# Changes to a nanobody against UPF0102 protein PERMA_0362

The target is UPF0102 protein PERMA_0362 from Persephonella marina.

Target sequence: MFSWIKGKEGEDKAVEYLRNSGYRILERNFRSRFGEIDIIAEDNGTIVIVEVRSKGSTGYGYPEESIDHKKVRKIIKTAQFYLLKRDIKGKQVRFDIISIVNNNIFHIKNAFDLDY

Starting nanobody, numbered sequentially along the chain: EVQLLESGGGLVQPGGSLRLSCAASGFTLSSTYMYWVRQAPGKGPEWVSTISSRSGSTYYADSVKGRFTISRDNSKNTLYLQMNSLRAEDTAVYYCAKLVFTYDDDLFLYRGQGTLVTVSS

Predicted starting complex, target first:
């Protein structure tokens, strides 16, 4: 089993969940030289940047305090590029994480923001 | 070494209140986003609340909004969850959590062992 197969199924489930929750899906798999965003959605006028994790763990992993938060910085840079490219102004931006393990959807709202 | 230790759970009647504590060590609690997550028996995890690192902005799941309050005491490096107007559906193990990253740039929630809250008459 390769990760792209699991990622596609997880992303589709996240999109369905978001639509059922009243979000409007704006884009999927938006890429830039800085990184990639899995889902970009809108929730009552707020732009919601969504990272989908299909193998998120709630177990006892090692917290790596010295590991650079490069993933978050890449997501933020890509989001800023998206807003500029689409000429989106005056809207609030929120970063959410959706973790999907088997049948369980775990949605963290405001997992971080542009000032992270 | 990062450690999170939840406490304050117990048995409480519907309509009652409890305050949960999360003692953090190995990092400065105010320098990171913190979360409360709960897991009811036989259910998947459910996000409850977020507190931001610097501004202290707070966010809540719809199921607990207006009843629960997340806060922190930076001098004690301790996170709190004040739970009021408790209902049977609030019965769960409650965890405090933070985001962590693996060497291959995966992220997950690192959580403590949890504290059990039982809401029952």
């Amino acid at each position: 089993m390769f990760s792209w197969i699991k990622g596609k199924e997880g992303e589709d489930k996240a999109v369905e969940y978001l639509r059922n929750s009243g979000y409007r899906i704006l884009e999927r798999n938006f890429r830039s030289r800085f990184g990639e965003i899995d889902i970009i959605a809108e929730d009552n006028g707020t732009i919601v940047i969504v990272e989908v994790r299909s193998k998120g763990s709630t177990g006892y992993g090692y917290p790596e305090e010295s590991i650079d938060h490069k993933k978050v910085r890449k997501i933020i840079k890509t989001a800023q590029f998206y807003l500029l490219k689409r000429d989106i102004k005056g809207k609030q931006v929120r970063f959410d994480i959706i973790s999907i393990v088997n049948n369980n959807i775990f949605h963290i709202k405001n997992a971080f923001d542009l000032d992270y | 070494e990062v450690q999170l230790l939840e406490s304050g759970g117990g048995l409480v009647q519907p309509g009652g209140s409890l305050r949960l504590s999360c003692a953090a060590s190995g990092f400065t609690l105010s320098s990171t986003y913190m979360y409360w997550v709960r897991q009811a028996p036989g259910k998947g995890p459910e996000w409850v609340s977020t507190i931001s690192s610097r501004s202290g902005s707070t966010y809540y799941a719809d199921s607990v909004k207006g009843r629960f309050t997340i806060s922190r005491d930076n001098s004690k490096n301790t996170l709190y969850l004040q739970m009021n107007s408790l209902r049977a559906e609030d019965t769960a193990v409650y965890y405090c959590a933070k985001l962590v990253f693996t060497y291959d740039d995966d992220l997950f929630l690192y959580r403590g062992q949890g504290t059990l809250v039982t809401v029952s008459s």

All structures and binding outcomes here are computer predictions, not measurements.

## 1. Y59K

If Y59K is made, predicted binding is comparable, and the parent sequence stays. In CDR2, lysine lies against target N110 as tyrosine does, so this contact does not seem to need a ring. The nanobody shifts, and its K98 loses a salt bridge to target E65.

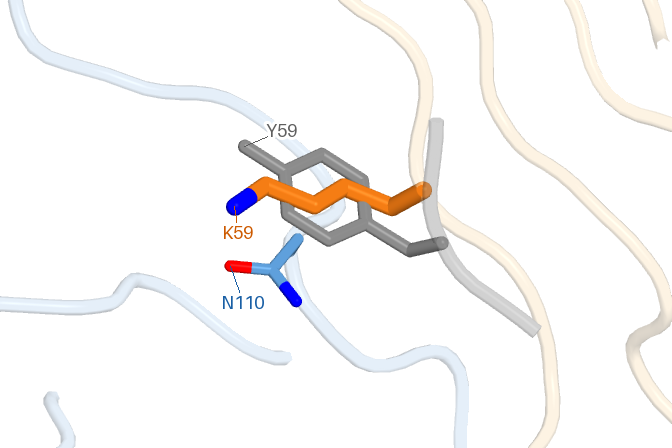
Y59K beside target N110, with the old side chain in gray, the new one in orange and the target in blue. Each close-up shows one of several predicted models, with close polar atoms joined by dashes; the description keeps to bonds found in a majority of the models.

## 2. F101I

The predicted effect of F101I on binding is neutral, and the change is not kept. This CDR3 side chain leaves target V72 for D68, while binder K98 loses its salt bridge and binder D104 gains one with target K55. These exchanges may cancel out.

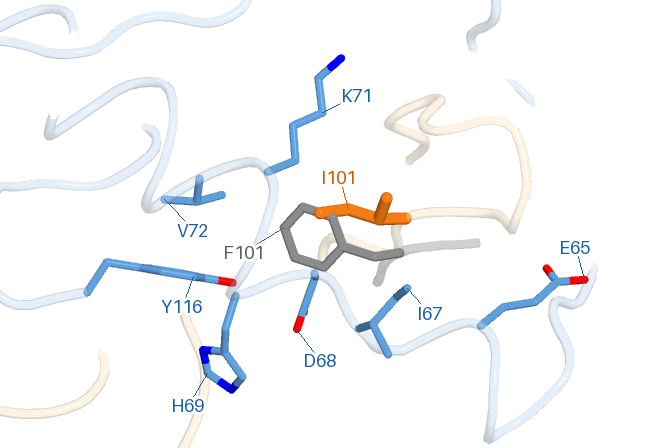
F101I near target D68, H69 and V72.

## 3. F27Y

With F27Y applied, modelled binding is maintained, and the parent sequence stands. Binder F27 in CDR1 only grazes target E65, and tyrosine finds no lasting partner, so the added hydroxyl appears to offer little.

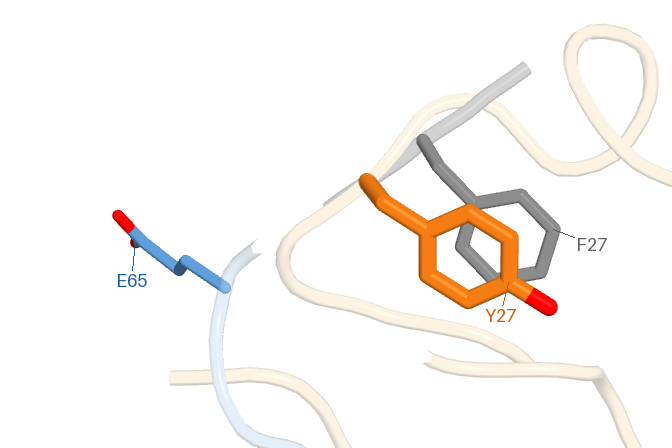
F27Y beside target E65.

## 4. F101P/D106I/L109I

If F101P/D106I/L109I goes ahead, the parent sequence is expected to be matched as a binder, so it stays. In CDR3, proline meets target D68 and H69 instead of V72. Binder I106 gives up the aspartate's salt bridges to target R53 and K55, while binder I109 keeps target F106 and I108 and adds S57. The pose moves, and the individual effects cannot be separated.

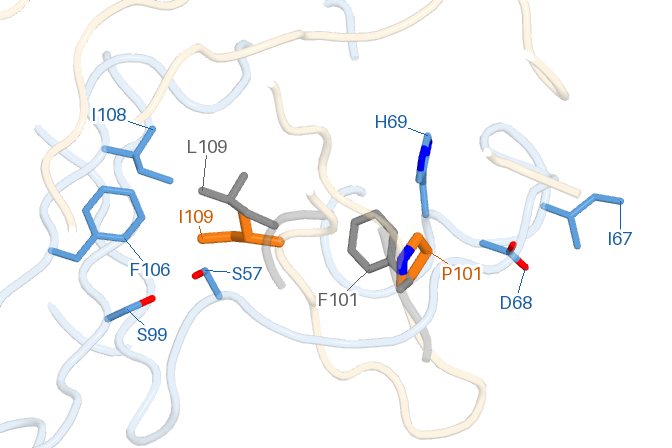
L109I and F101P with target S57, D68, H69, F106 and I108.

## 5. L99T/F101Y/D106Y

If L99T/F101Y/D106Y is made, binding is predicted to be poorer, and the variant is dropped. The original CDR3 residues touch target I97 and V72 and pair with target R53 and K55. The variant has no reliable placement on the target, so contacts cannot explain the result.

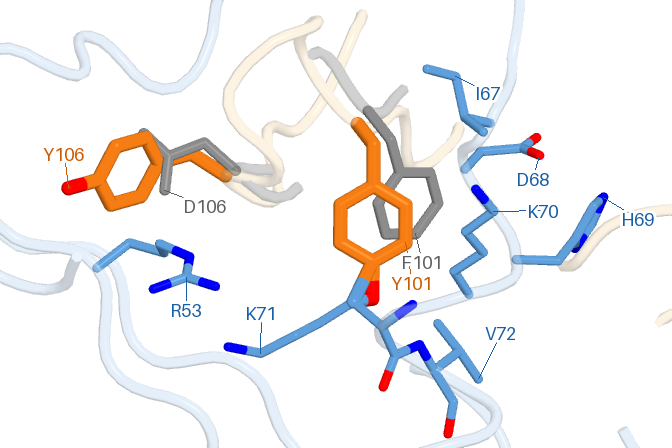
F101Y and D106Y in an uncertain pose near target R53, H69 and V72.

## 6. Y110I

The computed effect of Y110I on binding is neutral, and tyrosine stays. At the end of CDR3, both side chains rest on target P63, which suggests that an aliphatic group can cover this proline about as well as a ring.

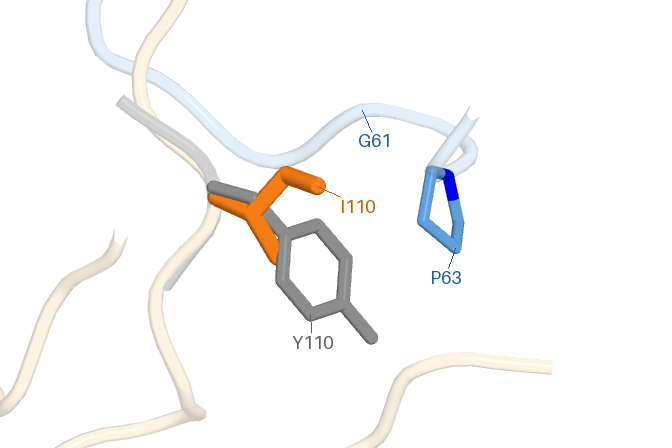
Y110I with target G61 and P63.

## 7. F101Y

With F101Y applied, predicted binding holds level, and the change is not kept. Tyrosine retains target V72, adds I67, D68 and H69, and hydrogen-bonds to target Y116. Binder K98 and L107 lose their contacts with target E65 and I97, possibly offsetting the gain.

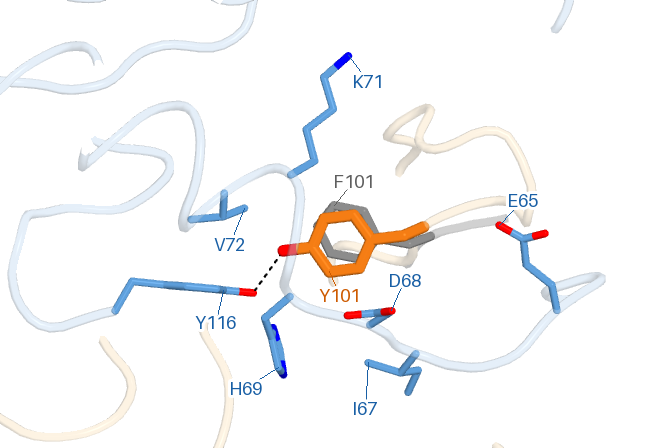
F101Y among target I67, D68, H69, V72 and Y116.

## 8. Y110W

If Y110W goes ahead, the variant is expected to bind about as well as the parent sequence, which stays. The larger ring extends from target P63 across G59 to Y62 and hydrogen-bonds to the target G61 backbone, while binder K98 loses its salt bridge. Wider coverage brings no evident benefit.

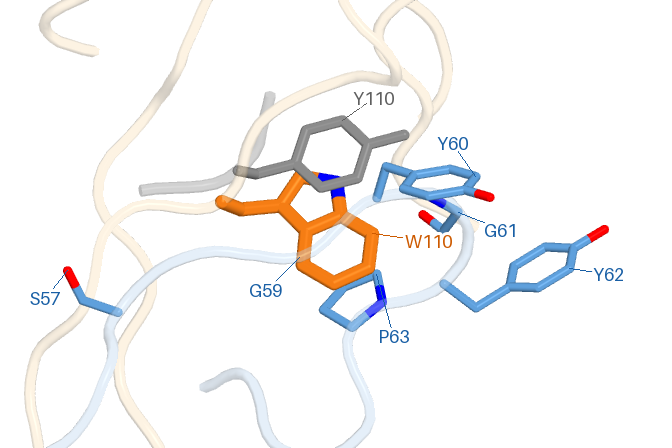
Y110W along the target loop from G59 to P63.

## 9. Y33L/L99M/F101M

If Y33L/L99M/F101M is made, modelled binding is poorer, and the variant is discarded. In CDR1, leucine keeps target A111 and F112 but loses Y116 and the tyrosine's hydrogen bonds to target D113. Binder M99 still touches target I97, and binder M101 moves from target V72 to D68, H69 and K71. The lost hydrogen bonds may matter, but no change is isolated.

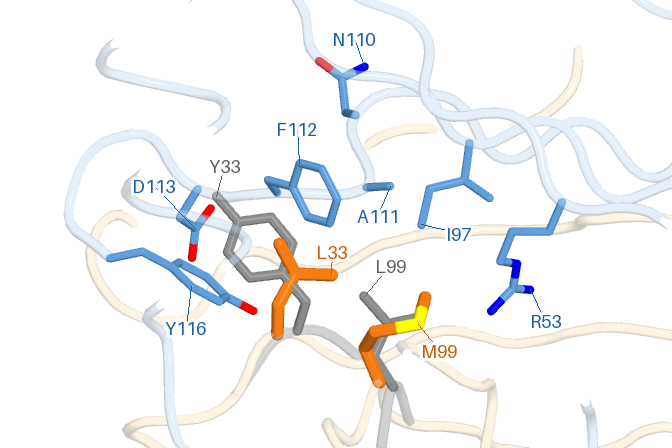
Y33L and L99M with target I97, A111, F112, D113 and Y116.

## 10. D106Q

The effect of D106Q on predicted binding is neutral, and the parent sequence remains. Salt bridges to target R53 and K55 give way to a hydrogen bond and packing with R53. The nanobody resettles with its T102 and Y103 against target Y60, which may compensate.

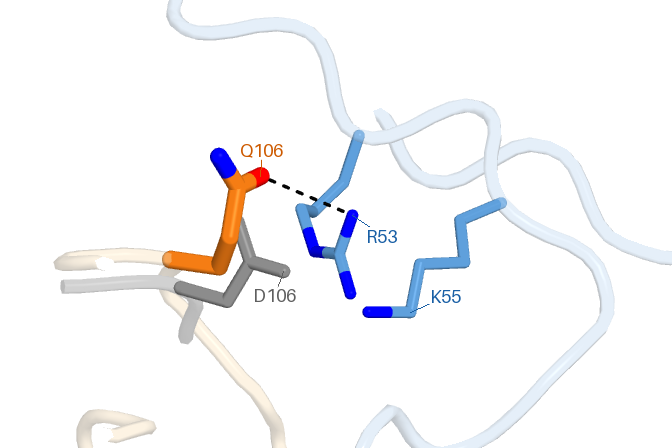
D106Q with target R53 and K55.

## 11. F101P

With F101P applied, predicted binding is slightly enhanced, and this variant becomes the parent sequence. Proline sits against target I67 and H69 instead of V72. Binder T50 gains a hydrogen bond to the target K109 backbone and binder D105 a salt bridge to target K74, although binder D106 now approaches the similarly charged target E51. Proline restricts the backbone and may steady CDR3.

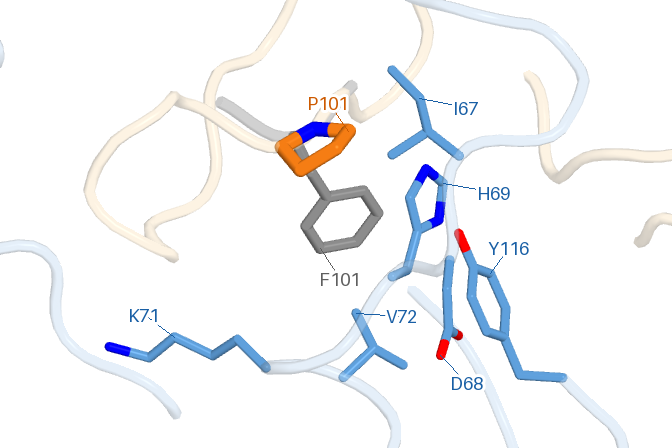
F101P with target I67, H69 and V72.

## 12. Y33P/Y103E/L109I

If Y33P/Y103E/L109I goes ahead, the parent sequence is predicted to be outperformed as a binder, and all three changes carry forward. Binder P33 keeps target A111, F112 and Y116 but loses hydrogen bonds to D113 and D115. In CDR3, Y103 only brushes target Y60 and Y62, and its replacement lies near the like charge of target E64. Binder I109 keeps target I108 but leaves F106. These contacts do not explain the gain, and no single change can be credited.

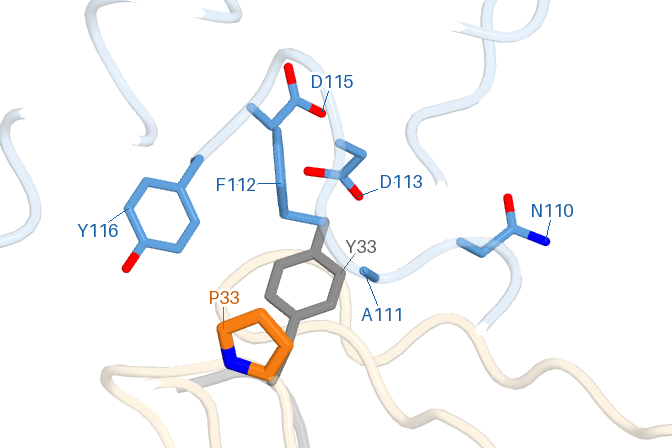
Y33P with target A111, F112, D113 and Y116.

## 13. Y35F/L99F/D105S

If Y35F/L99F/D105S is made, binding is expected to be poorer, and the parent sequence stays. Without its hydroxyl, CDR1 residue 35 loses the hydrogen bond to the target A111 backbone. Binder F99 keeps target I97 but trades F112 for I108 and A111. Binder residue 105 exchanges packing against target K71 for a backbone hydrogen bond to target R53, and the pose changes. The missing hydroxyl and the added bulk are both plausible causes.

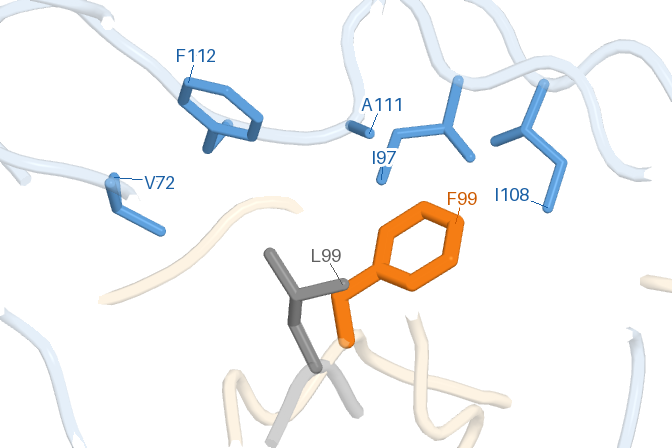
L99F among target I97, I108, A111 and F112.

## 14. L107Q

The predicted effect of L107Q on binding is negative, so leucine stays. This CDR3 residue keeps its backbone hydrogen bond to target R53 and its contact with K71, but glutamine leans on R53 and leaves target V72. A polar amide probably suits that nonpolar helix residue less well.

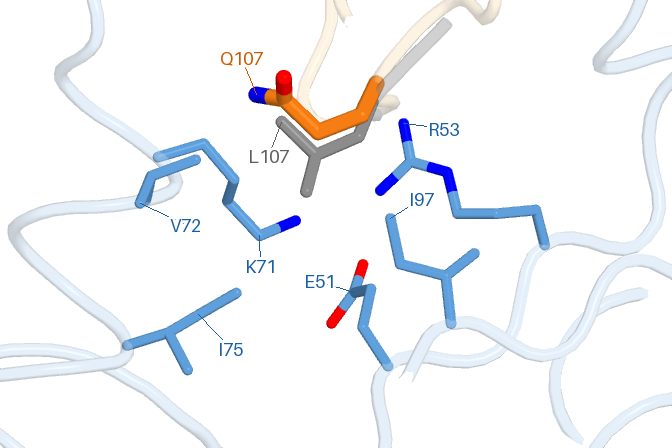
L107Q with target R53, K71, V72 and I97.

## 15. P33S

With P33S applied, computed binding is maintained, and proline stays. Serine only skims target A111, F112 and Y116, but neighboring binder T32 gains a hydrogen bond to Y116. Close packing by proline therefore seems dispensable.

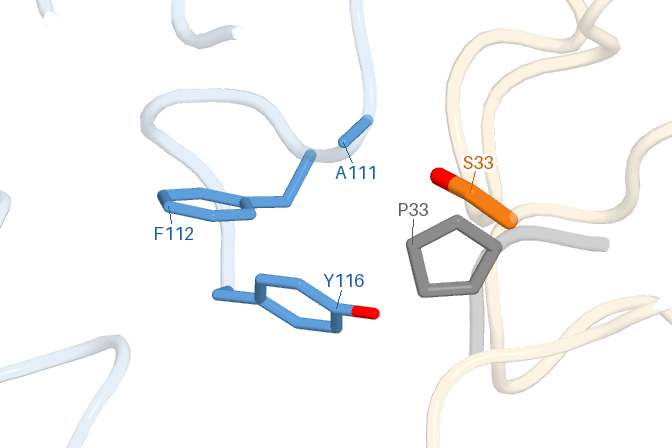
P33S with target A111, F112 and Y116.

## 16. D106I

If D106I goes ahead, the variant is expected to bind better than the parent sequence, which it replaces. Aspartate touches target R53 and pairs with K55, but also sits near the negative target E51. Isoleucine has no stable target contact, while binder P101 gains a backbone hydrogen bond with target D68 and binder V100 reaches target Y62. Relief of repulsion may let CDR3 settle. That repulsion appears only in variant 11, which could explain why removing the charge in variants 4 and 10 brings no gain.

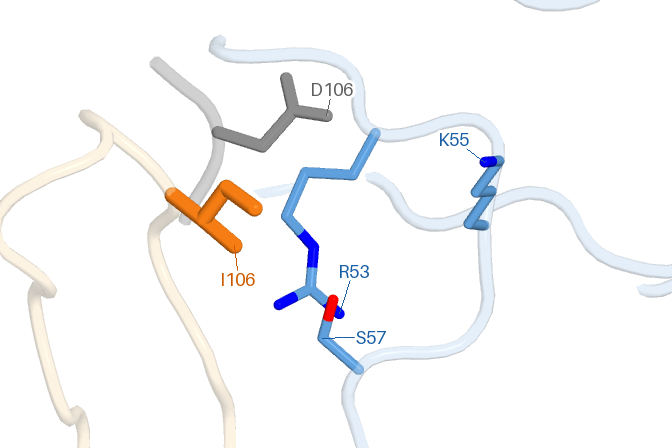
D106I with target R53, K55 and S57.

## 17. E103K

If E103K is made, predicted binding is comparable, and glutamate stays. Both residues lie against target S66 and D68 and form a main-chain hydrogen bond with S66. Tolerance of the reversed charge suggests that the backbone matters more here.

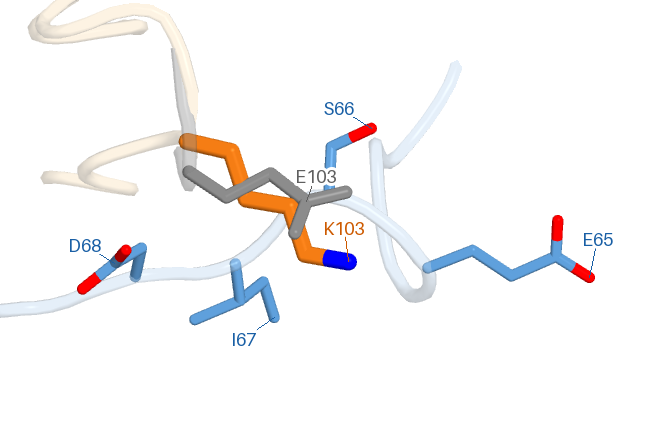
E103K with target S66 and D68.

## 18. P101F

The effect of P101F on modelled binding is strongly negative, and proline stays. Phenylalanine keeps target H69 and V72 and adds K71, but the backbone hydrogen bond with target D68 disappears, as do binder V2 and V100 contacts with target Y62. The penalty far exceeds the slight gain in variant 11, suggesting that the loop has come to depend on proline.

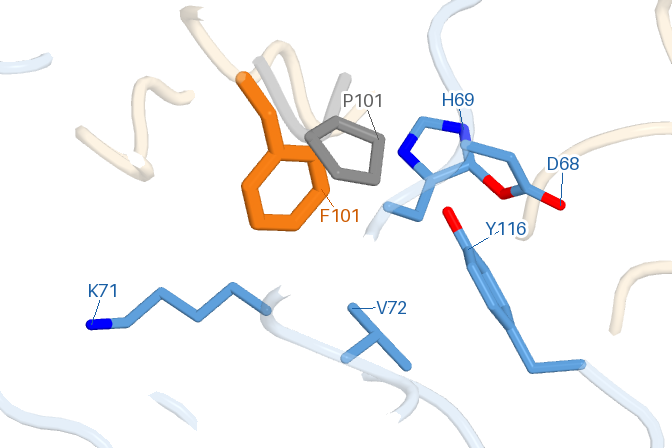
P101F with target D68, H69, K71 and V72.

## The resulting design and what the target favors

The best design is variant 16, carrying Y33P/F101P/Y103E/D106I/L109I. It is predicted to bind far better than the starting nanobody, with a confidently modelled interface.

Final sequence: EVQLLESGGGLVQPGGSLRLSCAASGFTLSSTPMYWVRQAPGKGPEWVSTISSRSGSTYYADSVKGRFTISRDNSKNTLYLQMNSLRAEDTAVYYCAKLVPTEDDILFIYRGQGTLVTVSS

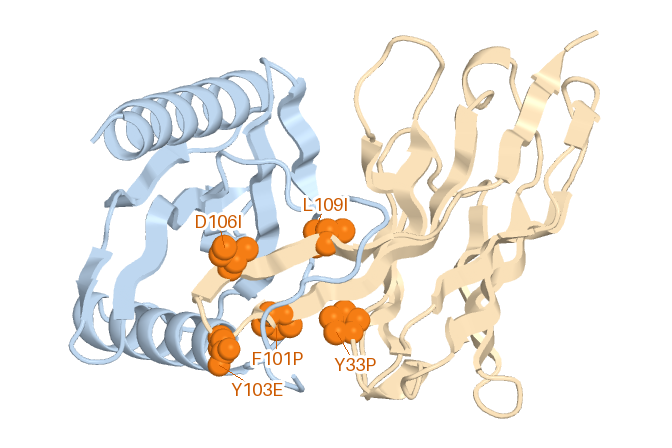
The final complex, with the target in pale blue, the binder in pale orange and the changed side chains as orange spheres.

The predictions favor a CDR3 whose backbone pairs with target S66 and D68. In the final setting, that means proline at binder 101, while 103 accepts either charge. They also favor uncharged isoleucine over aspartate at binder 106, and nonpolar leucine at 107, beside target K71 and I97.

Elsewhere, framework V37, P45 and W47, together with binder I109, cover the hydrophobic target F106 and I108. Binder Y35 hydrogen-bonds to the target A111 backbone, binder L99 meets target F112, and proline or serine serves at binder 33.

The predictions argue against restoring phenylalanine at binder 101 or placing glutamine at 107. Replacing binder Y35 or L99 also looks risky, though neither is changed alone. Combinations appear to matter: three of the final changes are neutral together in variant 4, yet give a far better predicted binder once Y33P/Y103E is also present.